# Fitting a minibinder to a DUF305 protein

Our starting design is a 93-residue minibinder that rests its first and third helices against a helical surface of the DUF305 domain-containing protein from *Caulifigura coniformis*.

Target: MVKSMSEMNDMMAKHLGKKDPEFEKRFIDLMIPHHEGAVVMAQQALKEANRPELKKMAEEIIAAQEKEIEQLKKWRRDWYGQKQP

Starting binder: SDNAPPSADMKEMLKAQVPQFAAQLKQMKKDAKSAKAKNYVRRAKKVWKEIDREVSRLFTDPGARNGDVNEIMQLISEYNSFVKKHNKVVLAE

Here is the predicted structure of the unmutated complex.
């Protein structure tokens, strides 16, 4: 059963949890798909919305969220990307 | 934490997303006119099948852990990246 967005946010925060050696990796791994979902929603707004003000906001959301995704992916690679032998 | 079992609420949330992604794929297929857009639909569907399999394993494998949830989130990111690329192609058409 699909729960409200508020319940989903609470659940993700509980999964993120408290400080431990893997906290920052969990943060990145949760935030990237979250941001990508926001981009997909904004793309749908570009397709379906009539009001130019909303379309402009959707474009700004895409640009900002893509920058954050790029940064998160860079940190993911830099901090965790090397393989152990 | 990563070695703790996933909560029932987390498993149910992930399970609920699988059919939503399937509905999204169906709409993407309807929107895809170019070979490039159709290729992204196929790649997204392949990842969706992996997500479905791994989410089901959270319910059937007593050894499932929060680390498995983290891996499913990485698959969701890969799926979403193909959706974004598909939508970008379709919007440019």
């Amino acid at each position: 059963m699909v729960k409200s967005m508020s319940e989903m946010n609470d659940m993700m925060a509980k999964h993120l949890g408290k400080k431990d050696p893997e906290f920052e990796k969990r943060f990145i791994d949760l935030m990237i798909p979250h941001h990508e979902g926001a981009v997909v929603m904004a793309q749908q707004a570009l397709k379906e919305a009539n009001r130019p003000e909303l379309k402009k906001m959707a474009e700004e959301i895409i640009a900002a969220q893509e920058k954050e995704i790029e940064q998160l992916k860079k940190w993911r690679r830099d901090w965790y990307g090397q393989k152990q032998p | 934490s990563d070695n703790a079992p996933p909560s029932a609420d987390m498993k149910e949330m992930l399970k609920a997303q699988v059919p939503q992604f399937a509905a999204q794929l169906k709409q993407m297929k309807k929107d895809a006119k170019s070979a490039k857009a159709k290729n992204y639909v196929r790649r997204a569907k392949k990842v969706w099948k992996e997500i479905d399999r791994e989410v089901s394993r959270l319910f059937t494998d007593p050894g499932a852990r929060n680390g498995d949830v983290n891996e499913i989130m990485q698959l969701i990111s890969e799926y979403n990246s193909f959706v974004k690329k598909h939508n970008k192609v379709v919007l440019a058409e």

Binder helix 1 covers the target's Met8, Met11 and Met12. Helix 3 runs from target His15, past Pro33, Glu36 and Val40, to Gln43 and Lys47. All structures and binding changes here are computed, not measured. Each mutant is built on, and compared with, the best design so far, called the reference.

## 1. F21Y+M73F

Problem: Does F21Y+M73F gain or lose affinity?

Solution: It gains predicted affinity and becomes the reference. On helix 3, Met73 touches target Leu30 and Pro33, and Phe73 keeps the Leu30 contact. Binder position 21 has no steady target contact before or after. The ring plausibly suits this nonpolar patch, but neither replacement is tested alone.

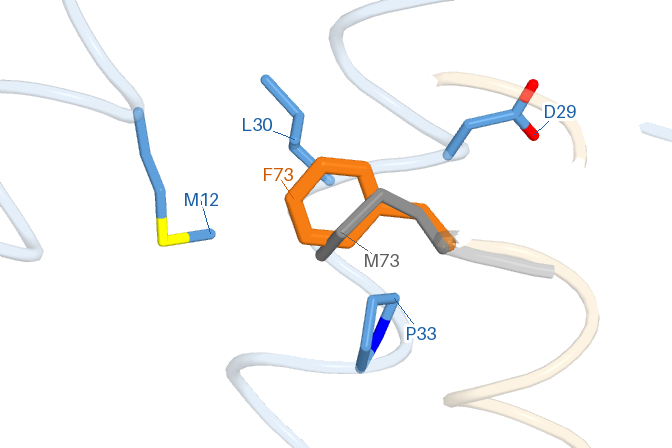
M73F, with the old side chain gray, the new one orange, and target Met12, Leu30 and Pro33 blue. Here and below, any dashes link polar atoms that lie close in one sampled model; the discussion ignores those that don't recur across predictions.

## 2. M10Y

Problem: In which direction does M10Y move binding?

Solution: Downward: predicted binding deteriorates. At this helix 1 position, methionine and tyrosine both lie against target Met11 and His15. A rigid ring may fit less comfortably than a flexible chain.

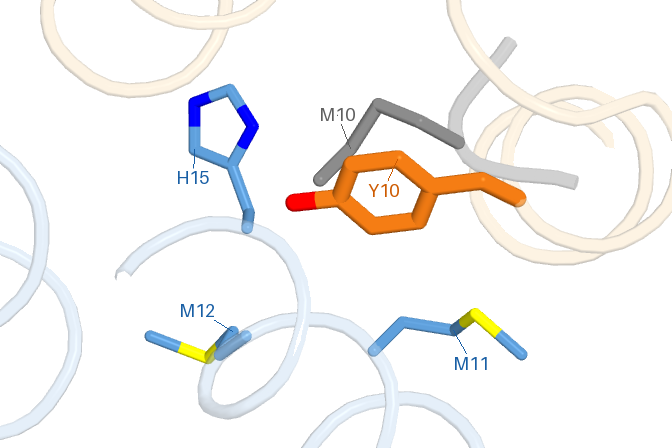
M10Y beside target Met11, Met12 and His15.

## 3. S81D+N87Q

Problem: What happens when the binder carries S81D+N87Q?

Solution: Predicted binding deteriorates sharply. In the reference's helix 3, Ser81 grazes target Glu36 and Asn87 hydrogen-bonds to target Gln43. The mutant cannot be placed reliably, so repulsion between Asp81 and Glu36 is only a guess.

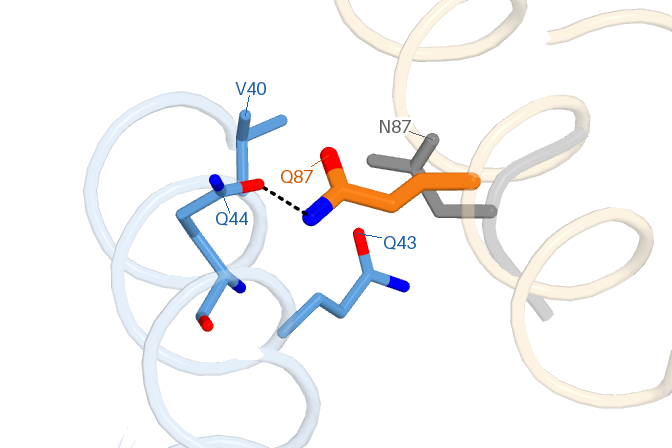
N87Q beside target Val40, Gln43 and Gln44.

## 4. N87L

Problem: Would N87L hurt the binder's grip?

Solution: Yes, it is predicted to weaken binding. Leu87 still touches target Gln43 but cannot make asparagine's side-chain hydrogen bond, which probably explains the loss.

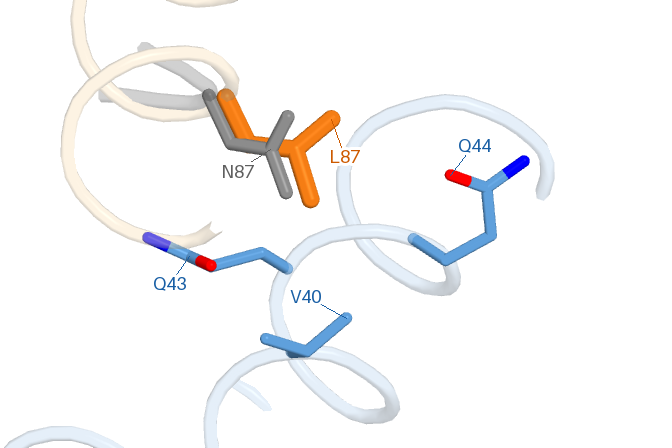
N87L beside target Val40, Gln43 and Gln44.

## 5. A16L+N80M

Problem: Does A16L+N80M gain or lose affinity?

Solution: Neither, by prediction, so the reference stays. On helix 1, Ala16 brushes target Met1, whereas Leu16 reaches target Lys3. On helix 3, Met80 trades asparagine's hydrogen bond to the target's Pro33 backbone for contact with Val40, and binder Ser77 loses its bond to target Glu36. Gains and losses may cancel.

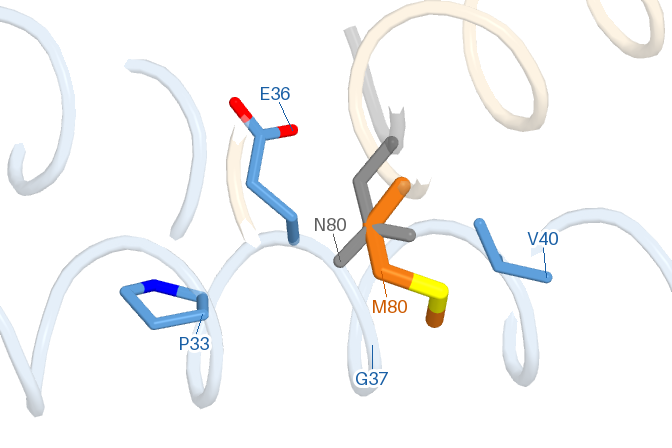
N80M beside target Pro33, Glu36 and Val40.

## 6. D31T+N80D

Problem: Which way does binding move with D31T+N80D?

Solution: Downward, in the prediction. Thr31 on helix 1 gives up the salt bridge to target Lys47. Asp80 loses the bond to the target's Pro33 backbone and puts a negative charge beside Glu36. Either replacement could be responsible.

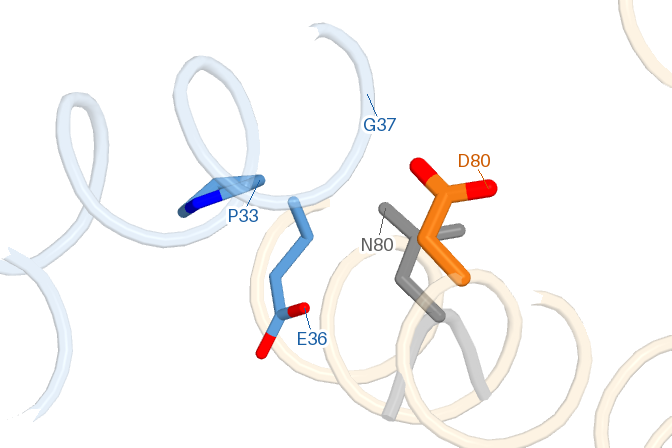
N80D beside target Pro33, Glu36 and Gly37.

## 7. N80L

Problem: What happens to binding with N80L?

Solution: Predicted binding improves, and this mutant becomes the reference. Leu80 nestles against target Pro33 and Glu36, while binder Lys84 gains a salt bridge to Glu36. The hydrogen bonds from Asn80 and Ser77 disappear, so a well-shaped nonpolar contact seems worth more here.

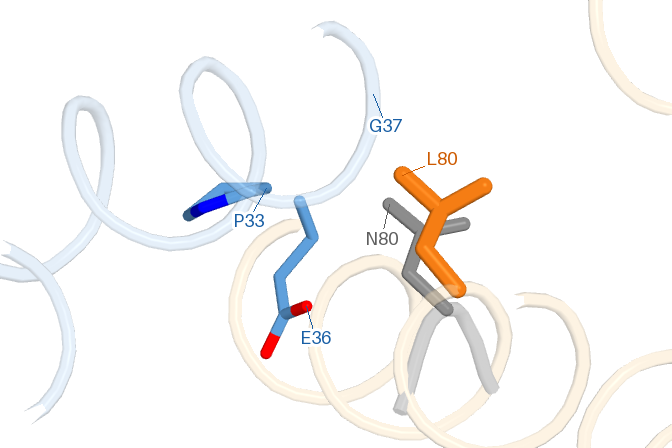
N80L beside target Pro33, Glu36 and Gly37.

## 8. A16E+S81A

Problem: Would A16E+S81A loosen the grip?

Solution: No, binding is expected to hold steady, and the reference stays. Ala16 only skims target Met1 and Lys3, and Glu16 finds no lasting partner. Binder position 81 grazes target Glu36 as either serine or alanine. Both sites appear peripheral in this design.

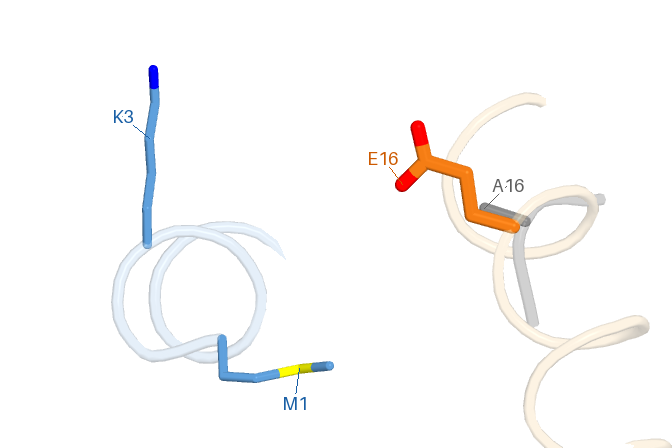
A16E beside target Met1 and Lys3.

## 9. K88E

Problem: Does K88E gain or lose affinity?

Solution: Neither gain nor loss is predicted, and it is not kept. On helix 3, Lys88 brushes target Gln43, while Glu88 approaches the like charge of target Glu66. New hydrogen bonds from binder Ser77 and Ser81 to target Glu36 may offset that repulsion.

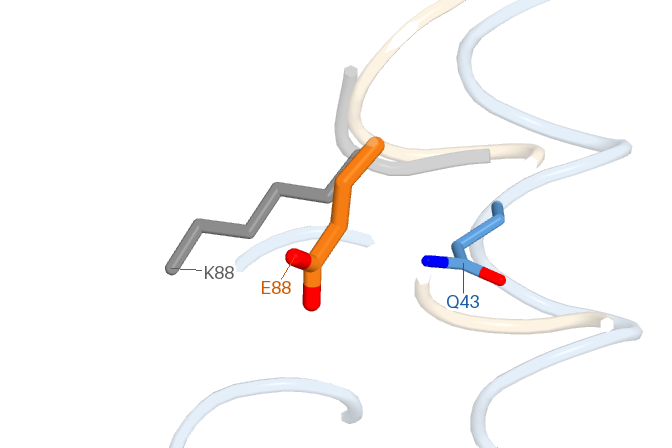
K88E beside target Gln43.

## 10. S77L

Problem: In which direction does S77L shift binding?

Solution: Steeply downward, by prediction. Ser77 on helix 3 sits against target Pro33, and Leu77 also reaches Ile32 and Glu36. However, binder Phe73 loses target Pro33, and binder Asp2 leaves target Glu22. The larger side chain may wedge the helices apart.

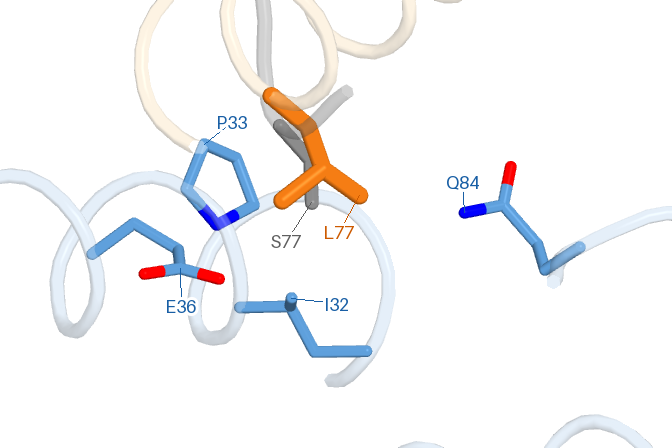
S77L beside target Ile32, Pro33 and Glu36.

## 11. N70S+L80M

Problem: What happens when the binder carries N70S+L80M?

Solution: Modelled binding deteriorates. Ser70 on helix 3 preserves asparagine's hydrogen bond to target His15. Met80 keeps target Glu36 but loses leucine's contact with Pro33, a plausible cause, although Ser70 may contribute.

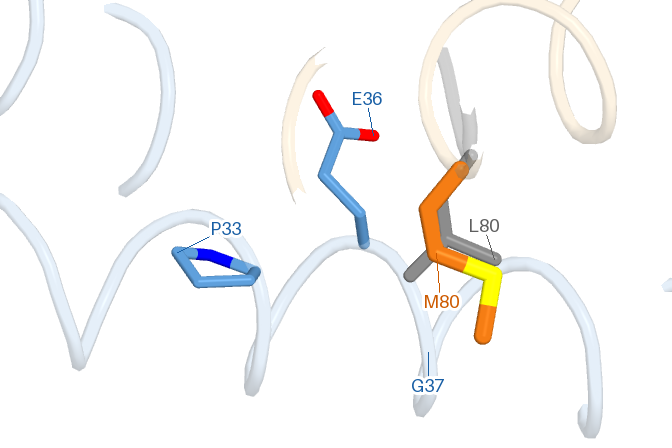
L80M beside target Pro33, Glu36 and Gly37.

## 12. Q74L+K84I

Problem: Would Q74L+K84I hurt the grip?

Solution: No, predicted binding improves, making this the reference. On helix 3, Leu74 settles against target Asp29, which Gln74 only grazes. Ile84 gives up lysine's salt bridges to target Glu36 and Glu66, lies against Glu36, Val39 and Val40, and keeps the backbone hydrogen bond to Gln43. Binder Lys88 now pairs with Glu66, and Ser77 bonds to Glu36 again. Covering the valines may help, but the replacements are not separated.

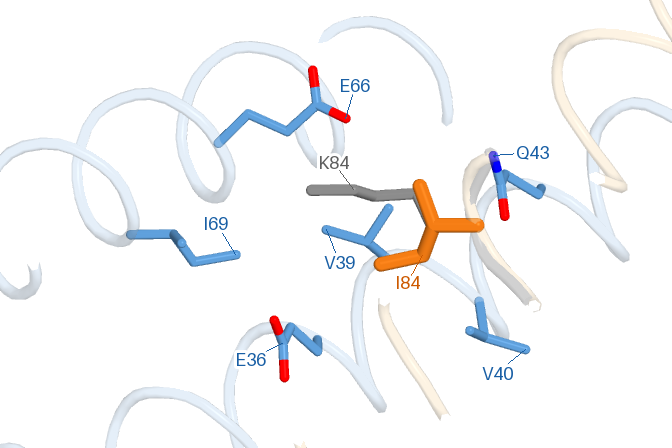
K84I beside target Glu36, Val39, Val40 and Gln43.

## 13. M10F+V69L

Problem: Does M10F+V69L gain or lose affinity?

Solution: It loses predicted affinity. Both positions still touch target His15, but Phe10 loses target Met11. Binder Asn66 and Asn70 lose their interactions with His15, and Gln17 leaves target Met8. Added bulk may disturb this corner, despite new contacts for binder Phe73.

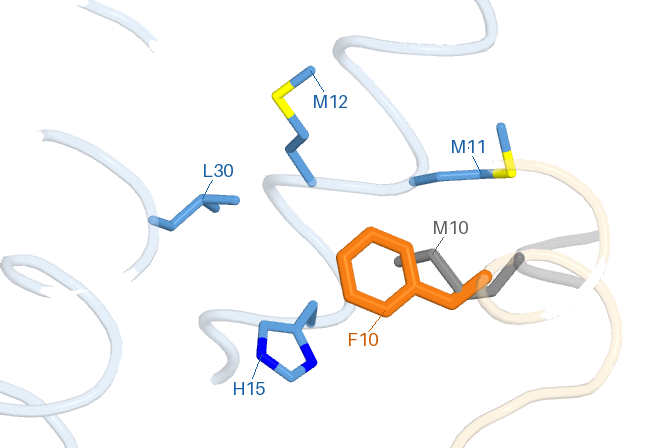
M10F beside target Met11, Met12 and His15.

## 14. M13I+K88H

Problem: Which way does M13I+K88H move binding?

Solution: No clear change is predicted, so the reference stays. Ile13 on helix 1 retains target Met8 and Met11 and adds Glu7. His88 turns the salt bridge with target Glu66 into a hydrogen bond. Each seems to do much of its predecessor's job.

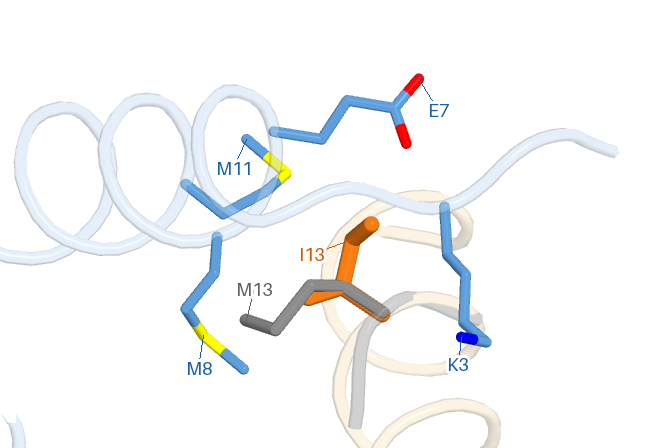
M13I beside target Glu7, Met8 and Met11.

## 15. M10R+N70Q

Problem: What happens to binding with M10R+N70Q?

Solution: It is predicted to deteriorate. Arg10 still meets target Met11 and His15, while Gln70 keeps the His15 bond, adds one to target Asp29 and touches Arg26. These contacts do not explain the loss, though partly burying arginine's charge might.

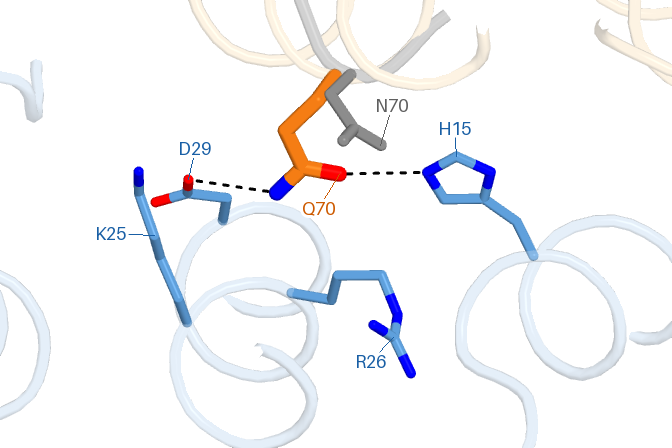
N70Q beside target His15, Arg26 and Asp29.

## 16. N87L

Problem: Would N87L hurt the grip of the present reference?

Solution: Yes, predicted binding weakens greatly. Again Leu87 touches target Gln43 without asparagine's hydrogen bond, suggesting that the bond matters. The contacts do not show why the penalty is larger here.

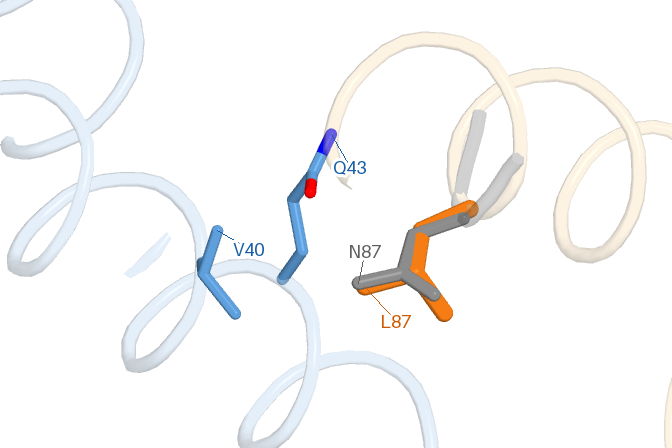
N87L beside target Val40 and Gln43.

## What the target wants

The best design is mutant 12, carrying F21Y+M73F+Q74L+N80L+K84I. It is predicted to bind far better than the start, with a confidently modelled interface.

Final binder: SDNAPPSADMKEMLKAQVPQYAAQLKQMKKDAKSAKAKNYVRRAKKVWKEIDREVSRLFTDPGARNGDVNEIFLLISEYLSFVIKHNKVVLAE

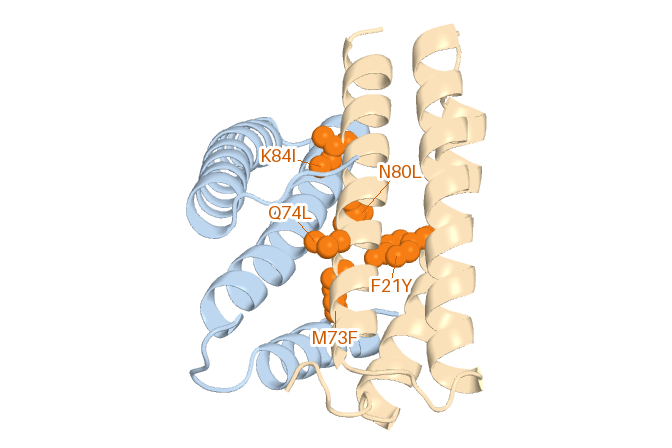
The final complex, with the target pale blue, the binder pale orange and side chains that differ from the start as orange spheres.

The predictions favor a nonpolar stripe along binder helix 3: Phe73 against target Met12, Leu30 and Pro33, Leu74 against Asp29, Leu80 against Pro33 and Glu36, and Ile84 over Val39 and Val40. Of these, only Leu80 shows its benefit in isolation. On helix 1, they favor flexible Met10, with a nonpolar residue at 13 covering the target's methionines.

Polar partners complete the modelled interface. The best supported is binder Asn87, bonded to target Gln43. Small Ser77 bonds to target Glu36, Asn70 bonds to target His15, and Asp31 pairs with target Lys47. Binder positions 16 and 88 appear tolerant.

The predictions argue against leucine's bulk at 77, losing the hydrogen bond at 87, and aromatic rings at 10. Less certainly, since they come from paired replacements, they also discourage arginine at 10 and acidic residues at 80 or 81, beside the target's Glu36.